# Substitutions in a minibinder against a ketosteroid isomerase-like protein

The target was a ketosteroid isomerase-like protein from Actinomycetes.

Target sequence: MSHPPASHRPASHHPGASRPTTAASRPTTDEARRLHTNAVVDRGLELLLAHDMTAFALLWAPDGTMEFPFAAAGQPARLDGQAAVVDYLAGYTAMLDVRGIASQTRHQTADPSTVVVEFEVEGVAVATQKPYRLGYIAVISVGDDGIVTYRDYWSPQAAAEVLGQPA

Starting binder sequence: MSEKQREILEEFERDLKQGFKNLFKKFMEDVFQFIRHAYEDGEFEPEYVAKRVGRMFDNFGMFSHMFLVLQLEDLERAMKEAEKQ

Here is the predicted structure of the unmutated complex.
Amino acid sequence: MSHPPASHRPASHHPGASRPTTAASRPTTDEARRLHTNAVVDRGLELLLAHDMTAFALLWAPDGTMEFPFAAAGQPARLDGQAAVVDYLAGYTAMLDVRGIASQTRHQTADPSTVVVEFEVEGVAVATQKPYRLGYIAVISVGDDGIVTYRDYWSPQAAAEVLGQPA
Amino acid sequence: MSEKQREILEEFERDLKQGFKNLFKKFMEDVFQFIRHAYEDGEFEPEYVAKRVGRMFDNFGMFSHMFLVLQLEDLERAMKEAEKQ
């Protein structure tokens, strides 16, 4: 059957933060999982902006996947495991230099391990050195060992407009 | 070929060459970052690292080919437009 709630407590305090005063104030298992899921996503965005694709890919569980439901012909529909994610992202970041998250809307789901993130990146299209913006929807499921599934709903048409910009 | 079309082609060749130089430079930065991580994490084994870098080159080839196709489509459109003039 299900295990007891997580035994750890929120991190130490800083001014203005509410402190738990008893063990009875611990988050439920679902609340703890939701906090964990969102912390992994937060870390992913930090690493993306730090341009550390290896560390970003290490957020995946060893056998976790990245999927591209709208991938065009000749592009992968699925990557299996951290190594595949690293190897792919080197090609991706060679094309598009991500410099910022222009906007983000995060949708919590009934599954505390799954979150939907709408976000728009901005940066430089590497070949032309021109600024770009590109929107994404990601459906991210996080397990005990890291990201289990990351579904990246990128638009081939939007990407083609960015990559086909005149110099 | 018209003078306009010749100018379009010369610009295309210049832009494509520069684009690939930019792409490869950026790609190699990511390759070196991977190699650094492998060494720092105590996972550096030359044959393994070379295989991984080979896969990174395969993915770079896929993305750079997509860039090339898009540039060729833009060239075709520009040449057709110049032909109408």

All structures and effects on binding described here were computed, and none was tested by experiment.

## F67V

In the starting design, F67 on the binder's second helix lay against target M95 and A127. With valine in its place, predicted binding stayed about level. V67 only grazed those two residues, while new contacts formed elsewhere, including one between binder F60 and target M95. These may have offset the smaller side chain. The starting design remained the current lead.

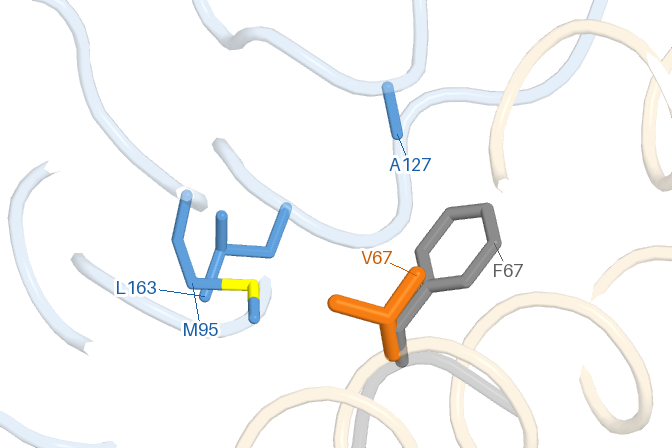
F67V beside target M95, A127 and L163, with the old side chain in gray, the new one in orange and target residues in blue. Each close-up shows one of several predicted models, with close polar atoms joined by dashes; the text follows the consensus of the predictions, so the two can differ.

## M56Y

Binder M56, also on the second helix, rested on D87 and A90 of a target helix. For M56Y, binding was expected to fall, and the mutant was set aside. Y56 kept A90 but lost D87, and nearby binder N59 lost its packing against target D87 and Y88. A rigid ring probably fitted this spot less well than flexible methionine.

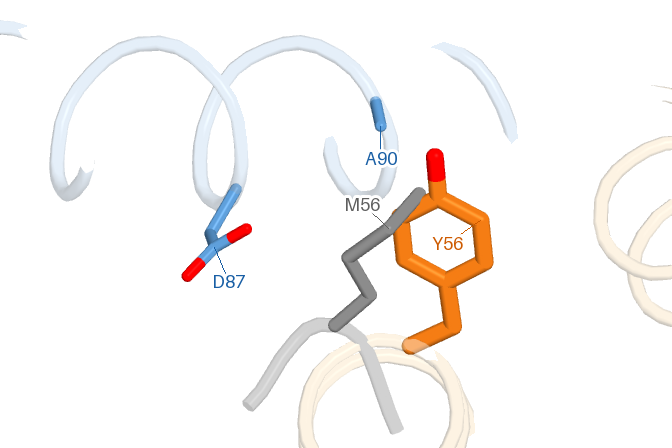
M56Y with target D87 and A90.

## F63L

F63 reached from the binder's second helix to target Y88, G91, Y92 and M95. The F63L mutant lost predicted affinity and was not kept. Leucine retained all of these partners except Y88. Glycine leaves room on a helix surface, and the larger phenyl ring likely did more to fill the space over target G91 and reach both tyrosines.

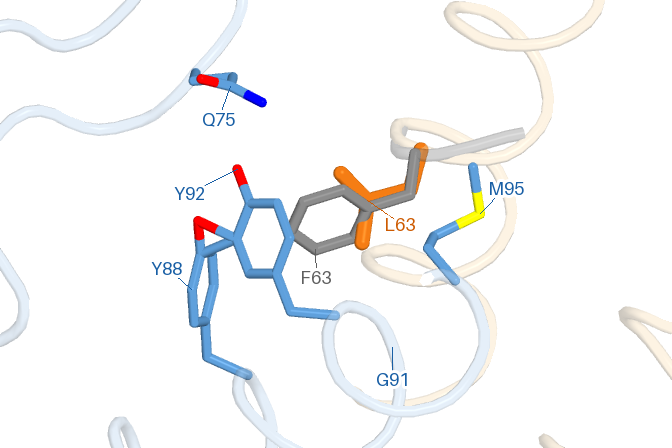
F63L among target Q75, Y88, G91, Y92 and M95.

## F67Y

This substitution added a hydroxyl to binder F67, the ring that met target M95 and A127. It was predicted to make binding tighter, and the mutant became the current lead. Y67 touched the same two residues, and far along the interface binder Q33 gained a contact with target D52. No hydrogen bond appeared for the hydroxyl, so the local contacts did not explain the gain.

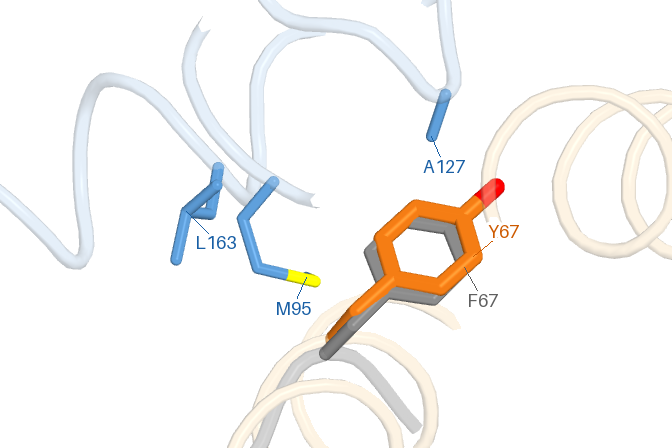
F67Y near target M95, A127 and L163.

## F60R

Binder F60, on the second helix, sat against target A94. In the model, F60R appeared to leave affinity far lower than that of the current lead, and it was dropped. R60 lost A94 and only brushed target G91. Packing also lapsed between binder R52 and target D87, and between binder M62 and target Q75. The likely cost was placing a charge on a nonpolar patch with nothing to pair with it.

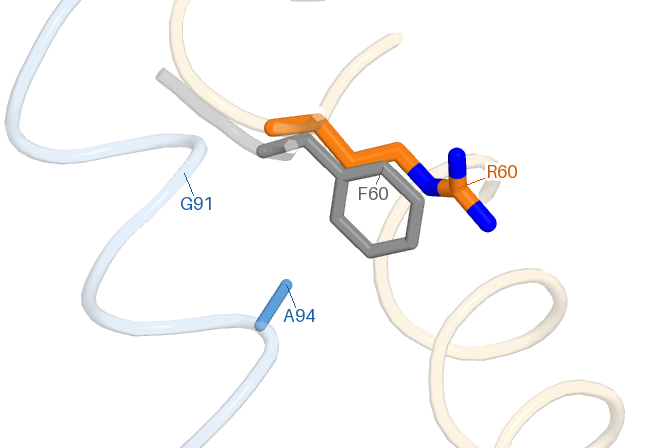
F60R with target G91 and A94.

## L23I

L23, on the binder's first helix, contacted target M95, V126 and A127. The L23I mutant was computed to bind more strongly than the current lead and replaced it, carrying F67Y along. Isoleucine kept those contacts and added target A94. Branching closer to the backbone may have matched this hydrophobic surface better at no change in size.

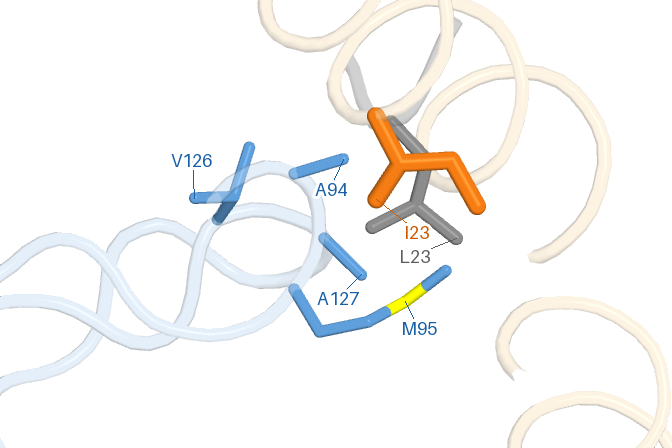
L23I against target A94, M95, V126 and A127.

## F60A

In the current lead, binder F60 touched both A94 and M95 of the target. Predicted binding dropped when it was cut back to alanine, so phenylalanine stayed. A60 lost both contacts and scarcely reached target G91. Although binder Y67 picked up a contact with target M95, the methyl group probably left too much of the patch uncovered.

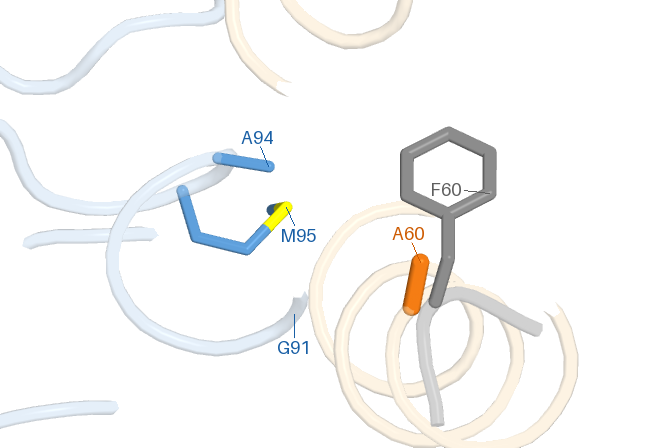
F60A with target G91, A94 and M95.

## M56N

Asparagine replaced binder M56, which lay across target D87 and A90. The model expected binding to fall steeply, and the substitution was rejected. N56 made only glancing contact with either residue, and the other contacts were unchanged. Together with M56Y, this suggested a need for nonpolar reach combined with flexibility, which a short polar amide could not supply.

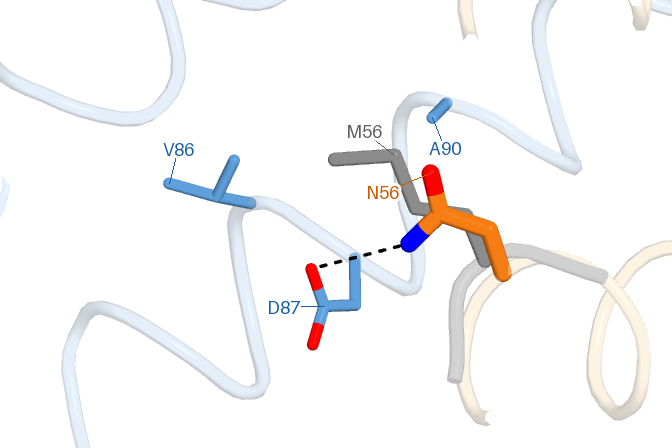
M56N beside target V86, D87 and A90.

## D30N

D30, on the binder's first helix, touched target A90 and hydrogen-bonded to target T93. The D30N mutant gained predicted affinity and became the current lead, now L23I/D30N/F67Y. N30 preserved both interactions and added a hydrogen bond to the backbone of A90. An amide can donate to a backbone carbonyl, whereas a charged carboxylate cannot, and this plausibly outweighed the lost packing between binder K26 and target D97.

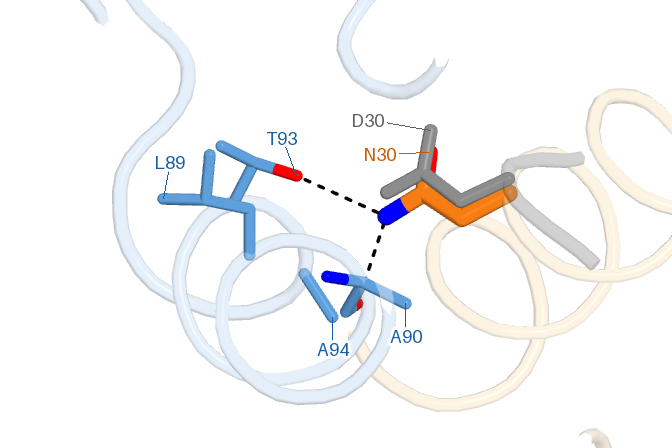
D30N with target L89, A90, T93 and A94.

## K26A

Binder K26, on the first helix, ran along target A94 and V126 and formed a salt bridge with target D97. Adding K26A was expected to make little difference to binding, and the current lead stood. A26 kept only A94, and several other contacts shifted, with binder N30 gaining target M53. The salt bridge may have contributed little overall, as is common where water competes for the charges.

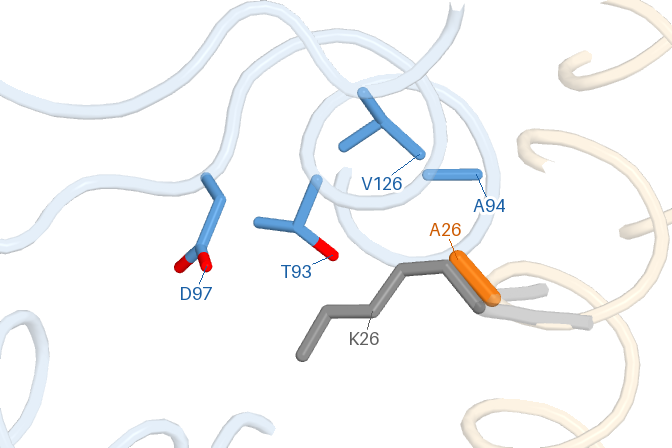
K26A near target T93, A94, D97 and V126.

## G19Q

G19, on the binder's first helix, lay just within reach of target A127. G19Q seemed to leave modeled affinity about where it was and was not carried forward. Glutamine settled against A127 and binder Y67 met target L163, while binder D15 lost target A167. These small changes at the edge of the site may have balanced out.

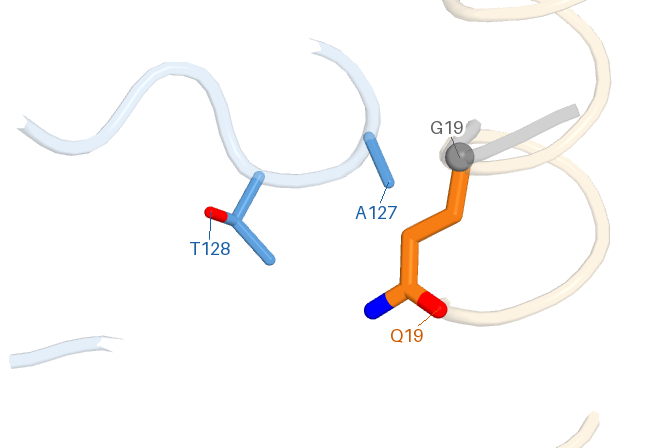
G19Q beside target A127 and T128.

## H37Y

Binder H37, late in the first helix, hydrogen-bonded to target D52 and leaned on target T54. The H37Y mutant was predicted to bind about as strongly as the current lead, which was retained. Y37 still met T54, but the hydrogen bond disappeared, as did the contact of binder Q33 with D52. These interactions with D52 therefore looked dispensable.

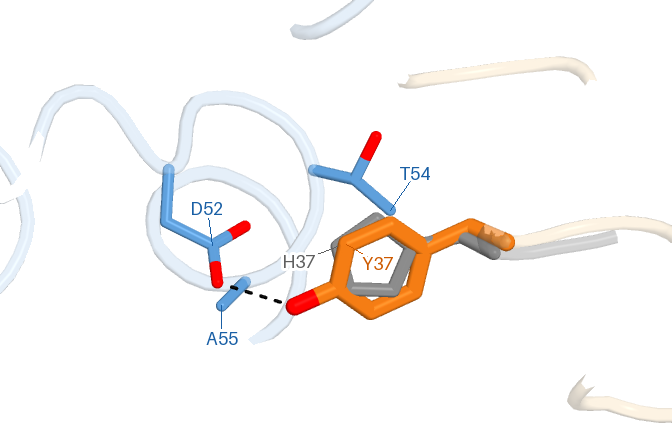
H37Y with target D52, T54 and A55.

## N59S

N59, on the binder's second helix, nestled against target D87 and Y88 and hydrogen-bonded to the D87 backbone. Given serine there, computed binding stayed roughly level, so asparagine remained. S59 gave up the packing but formed hydrogen bonds to the backbone of target D87, Y88 and G91. The added bonds perhaps only made up for packing lost here and elsewhere.

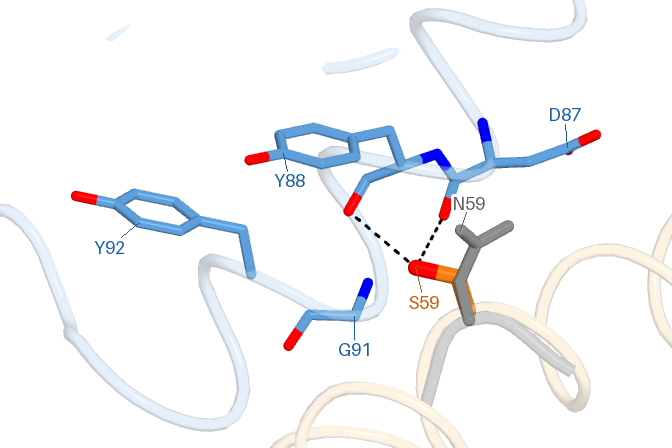
N59S among target D87, Y88, G91 and Y92.

## F60L

Leucine replaced binder F60, which at this stage rested on target A94. Binding was expected to hold about steady, and the current lead did not change. L60 made only light contact with target G91, A94 and M95. Set beside the alanine and arginine mutants, this suggested that hydrophobic bulk mattered more here than an aromatic ring.

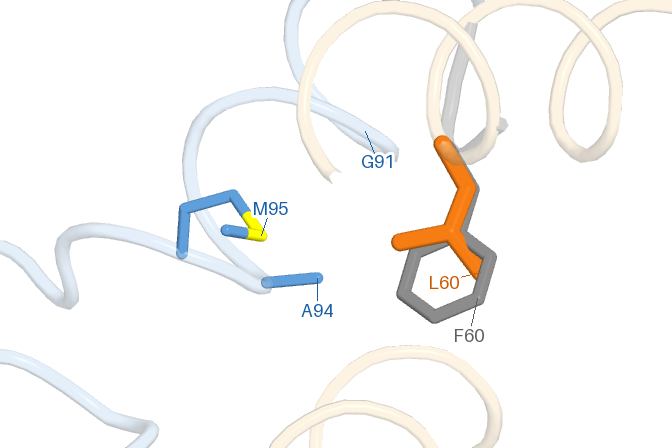
F60L with target G91, A94 and M95.

## D15G

Binder D15, on the first helix, touched A167 at the end of the target chain. The D15G mutant roughly kept its predicted affinity and was not adopted. G15 hardly reached A167, binder R52 lost packing against target D87, and binder Q71 gained a hydrogen bond to the backbone of target G164. Chain ends are often mobile, so the A167 contact was probably worth little.

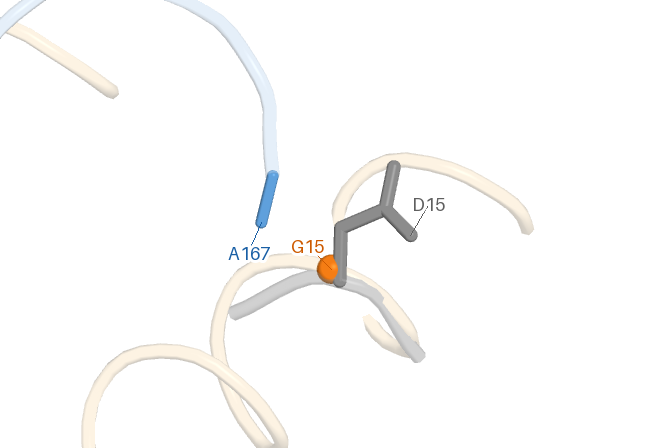
D15G beside target A167.

## L23I/D30N/F67Y

The best design overall was L23I/D30N/F67Y. Its predicted binding was far better than that of the starting design, and its interface was modeled with confidence.

Final binder sequence: MSEKQREILEEFERDLKQGFKNIFKKFMENVFQFIRHAYEDGEFEPEYVAKRVGRMFDNFGMFSHMYLVLQLEDLERAMKEAEKQ

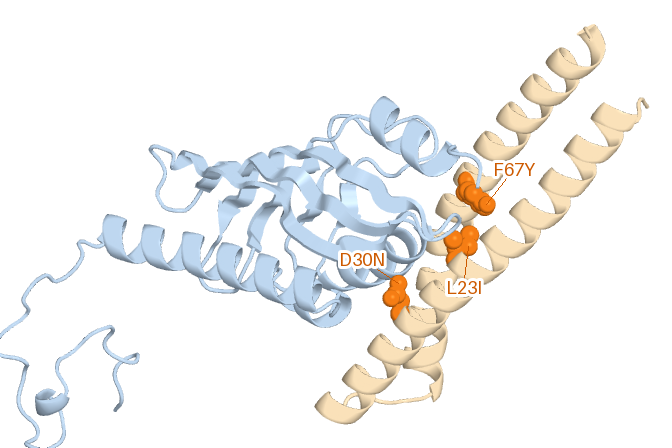
The whole final complex, with the target in pale blue, the binder in pale orange and the side chains of L23I/D30N/F67Y as orange spheres.

The predictions favored hydrophobic coverage of the target helix from D87 to M95 and of the neighboring V126 and A127 loop. On the binder's second helix, that meant flexible methionine at 56, a bulky nonpolar residue such as phenylalanine or leucine at 60, and phenylalanine over leucine at 63. Tyrosine was preferred at 67, for reasons that remained unclear. On the first helix, the models favored isoleucine at 23, against target M95, V126 and A127, and a neutral amide at 30 that could bond to both target T93 and the A90 backbone.

Binder N22 and Q71 also bonded to the target backbone, and binder R52 formed a salt bridge with target D87, but none of these was varied. Binder positions 15, 19, 26, 37 and 59 each tolerated the one substitution tried, without clear benefit. The predictions argued against shrinking 63, putting tyrosine at 56 or alanine at 60, and most strongly against a short polar residue at 56 or a positive charge at 60.